# Mutating a nanobody against a sugar ABC transporter permease

The target is a sugar ABC transporter permease from unclassified Cyanobacteriota, possibly a single domain of it.

Target sequence: MKVTISLNDPDLSDEALQRYVEALVPQVKEVDGVEDATLVPFNQALAVAGMTPKSVGGFLIGAMQAEVNFENIGKLWNFLKDRLANKSLEAAFEAPDGRKFTGKANNQEDFEFLMQQAEEFFKA

Starting nanobody, numbered sequentially along the chain: QVQLVESGGGLVQAGGSLRLSCAASGASYTIYSVTWFRQAPGKEREFVAAVKWSDGSTTYLPSVKGRFTISRDNAKNTVYLQMSSLKPEDTAVYYCGGLFGSLDDPHLVTFYWGQGTQVTVSS

Folding the sequences together gives this model.
Amino acid sequence: MKVTISLNDPDLSDEALQRYVEALVPQVKEVDGVEDATLVPFNQALAVAGMTPKSVGGFLIGAMQAEVNFENIGKLWNFLKDRLANKSLEAAFEAPDGRKFTGKANNQEDFEFLMQQAEEFFKA
Amino acid sequence: QVQLVESGGGLVQAGGSLRLSCAASGASYTIYSVTWFRQAPGKEREFVAAVKWSDGSTTYLPSVKGRFTISRDNAKNTVYLQMSSLKPEDTAVYYCGGLFGSLDDPHLVTFYWGQGTQVTVSS
Repeated sequence: MKVTISLNDPDLSDEALQRYVEALVPQVKEVDGVEDATLVPFNQALAVAGMTPKSVGGFLIGAMQAEVNFENIGKLWNFLKDRLANKSLEAAFEAPDGRKFTGKANNQEDFEFLMQQAEEFFKA
Repeated sequence: QVQLVESGGGLVQAGGSLRLSCAASGASYTIYSVTWFRQAPGKEREFVAAVKWSDGSTTYLPSVKGRFTISRDNAKNTVYLQMSSLKPEDTAVYYCGGLFGSLDDPHLVTFYWGQGTQVTVSS
């Protein structure tokens, strides 16, 4: 399963937000069940609906992408909720069967609920 | 893109009634389901009621079953939560959330939420 997370923080510049995400990527890679994690290339981001077309160094600002085993996706959520409490985000999930789930969370409670809805959608 | 807007919240005495509305706006979508949630200060967000578009089926939190009714108006793309026999424990911010399909990509489903509407039930 491919997961794309795009963060927003009105208190950060584009460069500061990108440094924050750059620091998160190696931590996400160490979450159990995460097979890979990277920044999102700008031209790949143009294929994802709803994303802002801004870049730094060829990457979409505020975005990361992870390849996650679905059985461990809850561990990724628990990691992210502790790191995203003061930020809003957009998330996109793509299952191998082609099903896609997207949503926006404006705070930590929205994020937790969004993740529960994603898990329920893909279990069906 | 879809926006959800809640309305109809307010202050009401115990035993009273309110009707909440969740209006969907935007273009190029289908509705899969709409769910009402609530969150009281210092508590986790709680499921209240849901309606599925495929078969019209409804589901309720046990503590509100028989007092709350979820319904829909397809012409207005609006979901209602009729709340009756209100208790002080029903005091919360009520949020609607919905699963929407894209007419442009049949594999894409998106979850949207509203901003919430306050319901206060005085004793």

All structures and binding outcomes here are computed predictions, with no experimental measurement behind them.

## 1. L108I and T110N

In the binder's CDR3, Leu108 rests against target Lys100, while Thr110 touches and hydrogen-bonds to target Thr102. Grafting L108I and T110N onto the starting design, our first reference, greatly loosens its predicted grip. The variant has no reliable binding geometry, so I can't say which mutation does the damage.

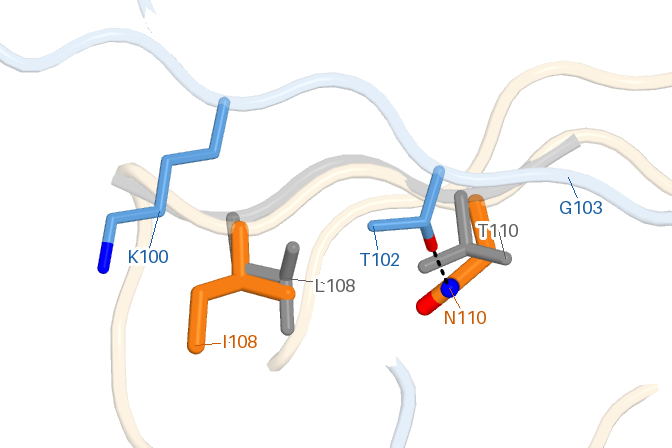
T110N and L108I beside target Lys100, Thr102 and Gly103, with old side chains gray, new ones orange and target residues blue. Here and below, any dashes link polar atoms that lie close in one sampled model; a bond that most other predictions lack is treated as absent in the text.

## 2. S28T and H107R

Binder Ser28 in CDR1 has no lasting contact, while His107 in CDR3 lies against target Gly98 and pairs backbones with Lys100. The S28T/H107R variant is predicted to bind more avidly, and it becomes the reference.

Arg107 keeps those contacts and adds a hydrogen bond to the backbone of target Asp97. Nearby, binder Val109 gains packing against target Phe101, and binder Thr110 loses its packing against target Thr102. Arginine's longer reach is a plausible cause, though the two mutations aren't tested separately.

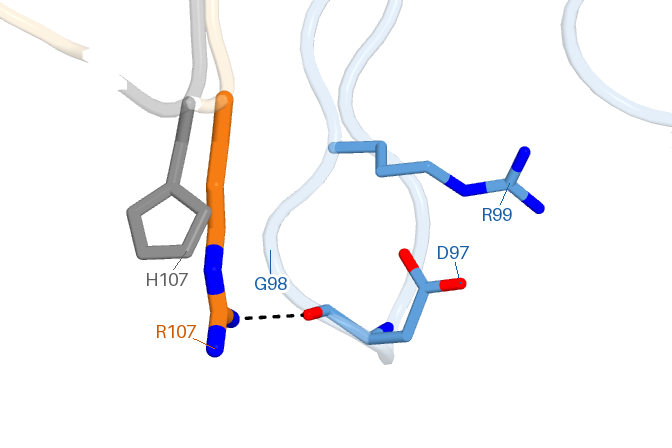
H107R with target Asp97, Gly98 and Arg99.

## 3. L108S and T110A

Binder Leu108 still leans on target Lys100, and binder Thr110 hydrogen-bonds to target Thr102. The predicted effect of L108S and T110A on binding is a reduction. No trustworthy complex emerges. Serine offers less nonpolar surface and alanine has no hydroxyl, so either loss could matter.

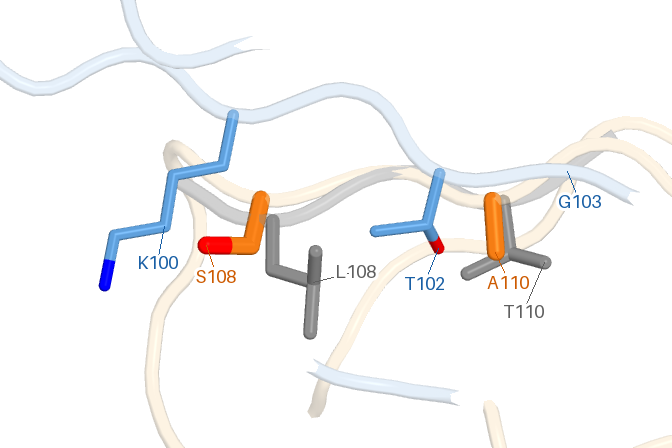
L108S and T110A with target Lys100, Thr102 and Gly103.

## 4. T110S

This mutation removes just a methyl group from binder Thr110, the hydrogen-bond partner of target Thr102. In the prediction, the T110S variant seems to bind less strongly than the reference. Serine keeps the hydrogen bond, so that bond alone isn't enough. My reading is that threonine's β-branching helps hold CDR3 extended alongside the target's strand.

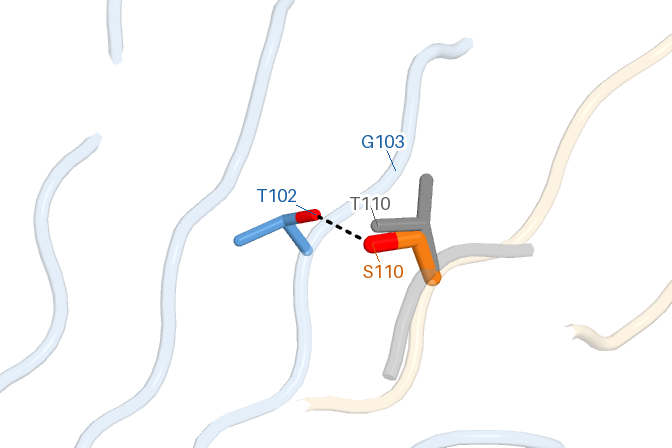
T110S with target Thr102 and Gly103.

## 5. R107V

Binder Arg107 touches target Gly98 and hydrogen-bonds to the backbones of Asp97 and Lys100. Putting R107V into the reference loosens its modelled grip. Valine keeps the backbone pairing and sits against target Gly98 and Lys100, but loses the bond to Asp97. A short side chain may simply reach too little of this part of the target.

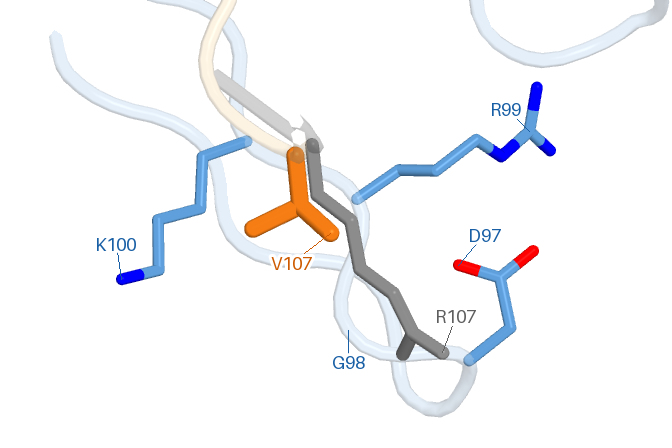
R107V with target Asp97, Gly98, Arg99 and Lys100.

## 6. T110I and F111M

Binder Thr110 hydrogen-bonds to target Thr102. Its CDR3 neighbor Phe111 pairs backbones with the same residue and nestles among target Phe101, Leu114 and Gln117. The T110I/F111M variant is expected to bind far less avidly than the reference. It can't be placed on the target with confidence. Losing the hydroxyl, the aromatic ring or both could be responsible.

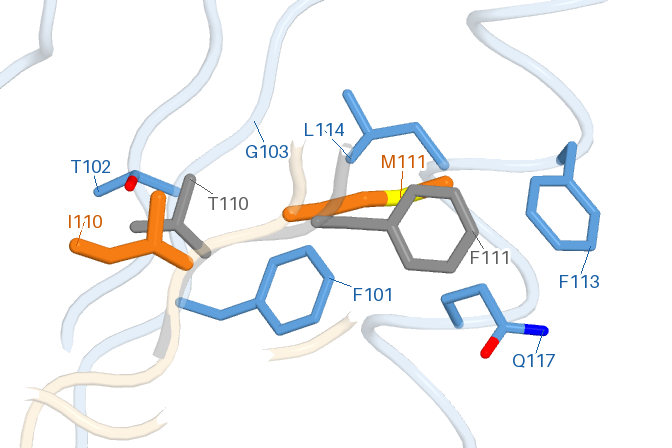
F111M and T110I with target Phe101, Thr102, Gly103, Phe113, Leu114 and Gln117.

## 7. D105M

Binder Asp105 in CDR3 forms a salt bridge with target Lys100. The computed effect of D105M is neutral, and the reference keeps aspartate. Methionine only grazes the lysine. The bridge therefore appears to contribute little, as is common for surface charge pairs that compete with water.

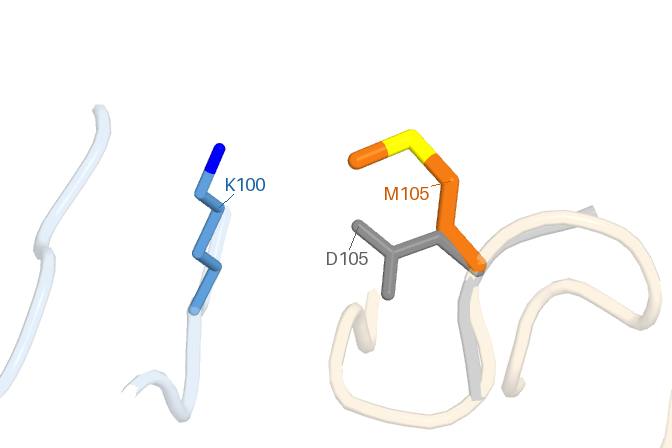
D105M with target Lys100.

## 8. L99M

Binder Leu99 in CDR3 contacts target Phe101. The L99M variant is predicted to bind more strongly, so it becomes the reference. Methionine keeps Phe101 and also reaches target Gln117 and Phe121. Its longer, flexible side chain probably fills the space between the target's strand and helix better than branched leucine does.

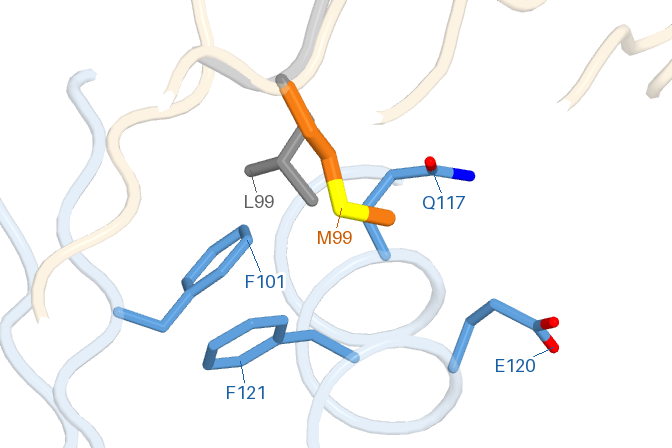
L99M with target Phe101, Gln117, Glu120 and Phe121.

## 9. V109I

Binder Val109 in CDR3 pairs its backbone with target Lys100 and Thr102, and its side chain meets Phe101 and Phe121. Grafting V109I onto the reference leaves its predicted grip essentially unchanged, so valine stays. Isoleucine, also β-branched and nonpolar, makes the same contacts. The extra carbon apparently fits without adding anything.

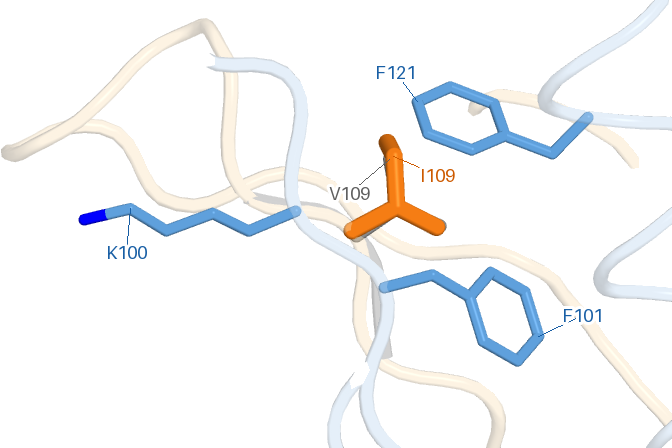
V109I with target Lys100, Phe101 and Phe121.

## 10. Y32L and T35D

In the binder's CDR1, Tyr32 brushes target Phe121 and Thr35 brushes target Gln117. The Y32L/T35D variant is predicted to bind far less avidly than the reference. It has no dependable pose, and such light contacts don't explain so large a drop. A charge near the nonpolar interface may be costly, or either mutation may disturb the nanobody's own loop packing.

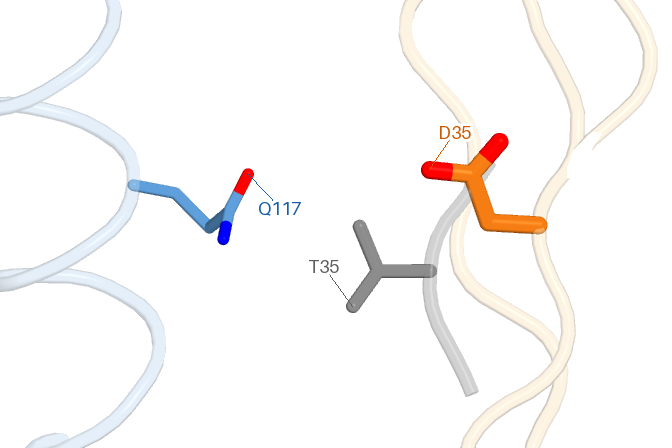
T35D with target Gln117.

## 11. D105E and F111L

Binder Asp105 makes the salt bridge to target Lys100, while binder Phe111 sits against target Phe101, Leu114 and Gln117. The modelled effect of D105E and F111L, judged against the reference, is a reduction in binding.

Glu105 finds no stable partner. Leu111 keeps its backbone bond and its contacts with target Phe101 and Leu114, but trades Gln117 for Phe113. Binder framework Arg45 also gains contact with target Glu109. Since D105M gives up the salt bridge at no apparent cost, I suspect the missing ring, though this variant doesn't isolate it.

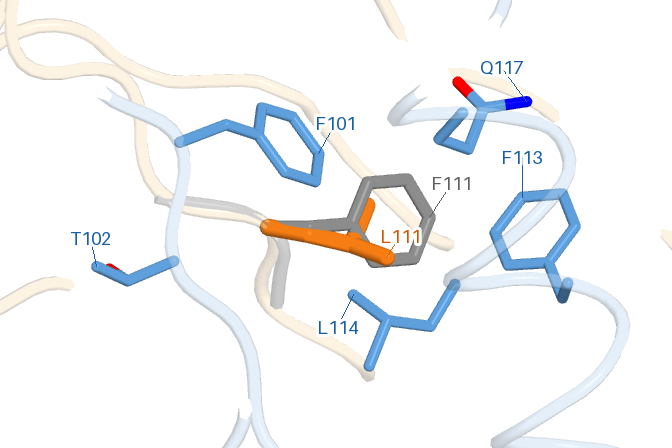
F111L with target Phe101, Thr102, Phe113, Leu114 and Gln117.

## 12. R107Y

Binder Arg107 lies against target Gly98 and bonds to the backbones of Asp97 and Lys100. By prediction, the R107Y variant binds about as strongly as the reference, which keeps arginine. Tyrosine loses the Asp97 bond, retains the rest and adds packing against target Arg99. Neither the charge nor that bond seems essential if a large side chain finds other contacts.

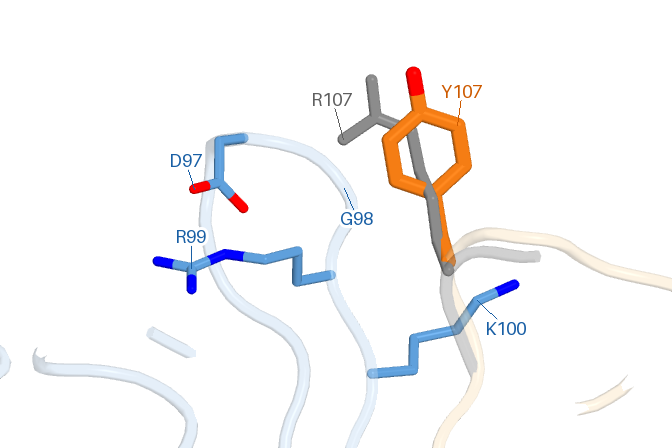
R107Y with target Asp97, Gly98, Arg99 and Lys100.

## 13. Y32V and V109L

Binder Tyr32 skims target Phe121, while binder Val109 touches both that ring and target Phe101 from the paired strand. Adding Y32V and V109L to the reference greatly loosens its computed grip. No convincing complex is available to inspect. Leucine lacks β-branching, and valine is much smaller than tyrosine, so either mutation could spoil the fit around Phe121.

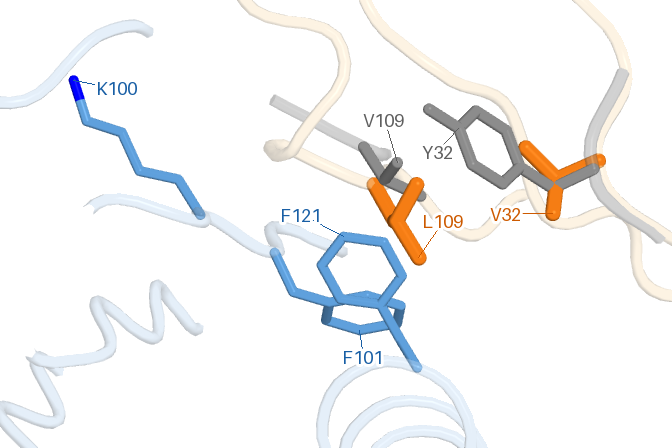
V109L and Y32V, with the variant laid onto the earlier design's pose, beside target Lys100, Phe101 and Phe121.

## 14. F111S

This mutation removes the ring of binder Phe111 from among target Phe101, Leu114 and Gln117. The F111S variant is expected to bind less avidly than the reference. Serine keeps the Phe101 contact and the backbone bond to target Thr102, and it hydrogen-bonds to Gln117. That polar bond apparently can't replace the lost packing against Leu114 and Gln117.

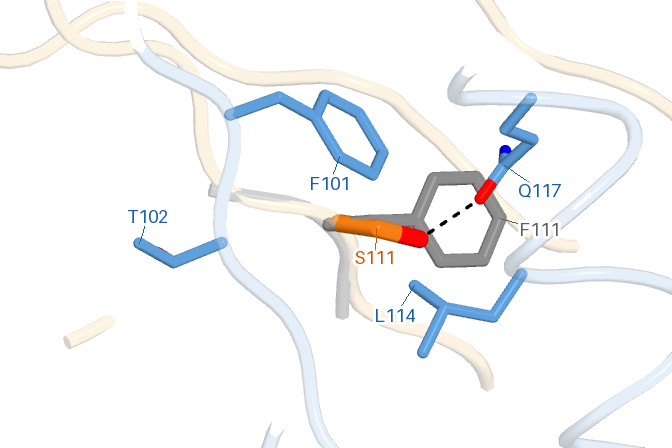
F111S with target Phe101, Thr102, Leu114 and Gln117.

## 15. T30S

Binder Thr30 in CDR1 makes no persistent contact with the target. The predicted effect of T30S is neutral, and threonine stays. Serine doesn't engage the target either, as you might expect of a conservative change away from the interface.

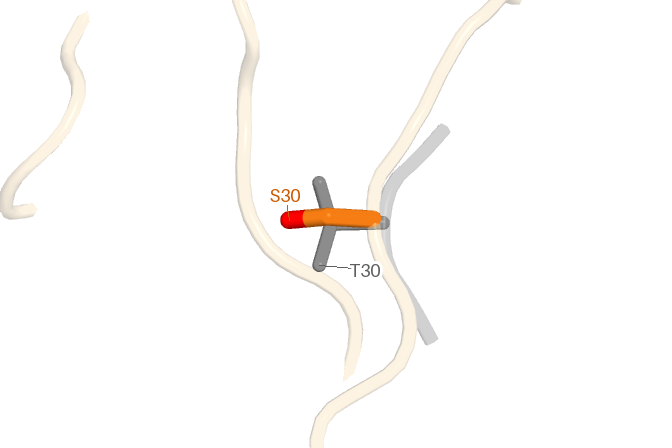
T30S, with no target residue close enough to draw.

## 16. G101R

Binder Gly101 in CDR3 has no regular partner on the target. The G101R variant is predicted to bind more strongly, and it becomes the reference.

Arginine has no regular partner either, so direct contacts don't explain the gain. Elsewhere, binder Tyr32 settles against target Phe121, and binder Arg45 against target Glu109. Replacing a flexible glycine may steady CDR3 and adjust how the nanobody sits, but that is an inference.

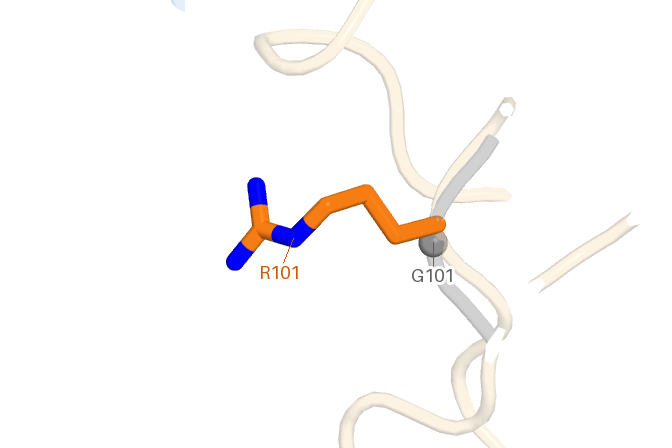
G101R, with no target residue near enough to show.

## 17. V109Y

Binder Val109 pairs backbones with target Lys100 and Thr102 and rests against Phe121. Grafting V109Y onto the reference greatly loosens its predicted grip. Tyrosine keeps those contacts, but binder Tyr32 loses its packing with target Phe121, and binder Met99 with target Gln117. The bulky ring probably crowds its neighbors out of place.

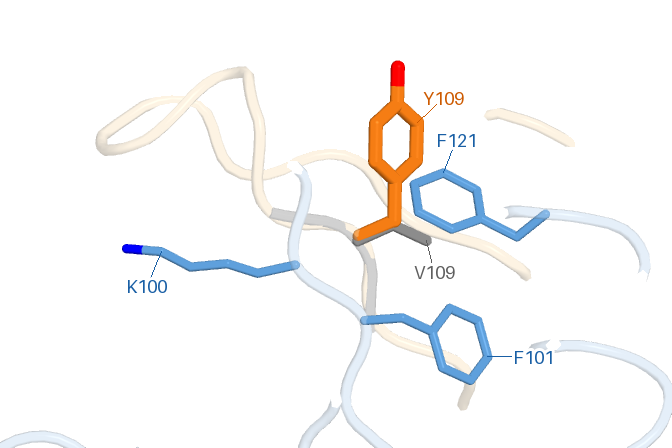
V109Y with target Lys100, Phe101 and Phe121.

## The final design and what the target wants

The best design is variant 16, carrying S28T, L99M, G101R and H107R. It is predicted to bind far better than the starting nanobody, with moderate confidence in the modelled interface.

Final sequence: QVQLVESGGGLVQAGGSLRLSCAASGATYTIYSVTWFRQAPGKEREFVAAVKWSDGSTTYLPSVKGRFTISRDNAKNTVYLQMSSLKPEDTAVYYCGGMFRSLDDPRLVTFYWGQGTQVTVSS

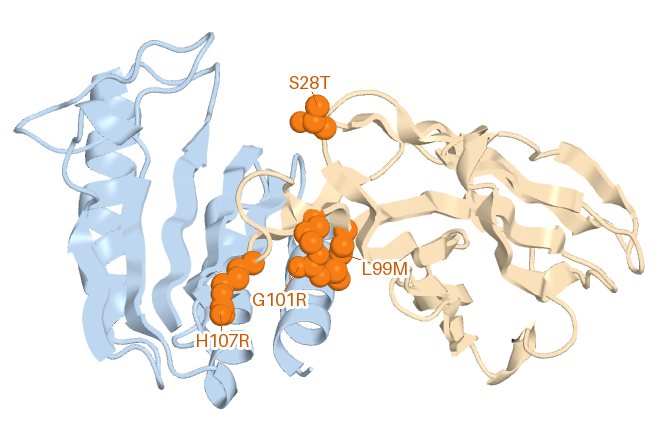
The final complex, with the target pale blue, the binder pale orange and side chains that differ from the start as orange spheres.

The predictions favor a CDR3 that runs alongside the target's strand, with the backbones of binder positions 107, 109 and 111 bonded to target Lys100 and Thr102. Along that stretch they prefer a long side chain such as arginine or tyrosine at 107, valine or isoleucine at 109, threonine at 110 and phenylalanine at 111. Methionine at binder position 99 extends the packing across target Phe101, Gln117 and Phe121, and arginine does better than glycine at binder position 101, perhaps indirectly.

The binder's framework residues Phe37, Gln39, Arg45 and Trp113 cover the target helix from Glu109 to Gln117, though no variant tests them. Binder positions 30 and 105 look more forgiving.

For predicted binding, avoid shrinking binder residues 107, 110 or 111, or forcing a large ring into 109. I'd also leave binder Tyr32, Thr35 and Leu108 alone, although the evidence there comes only from paired mutations.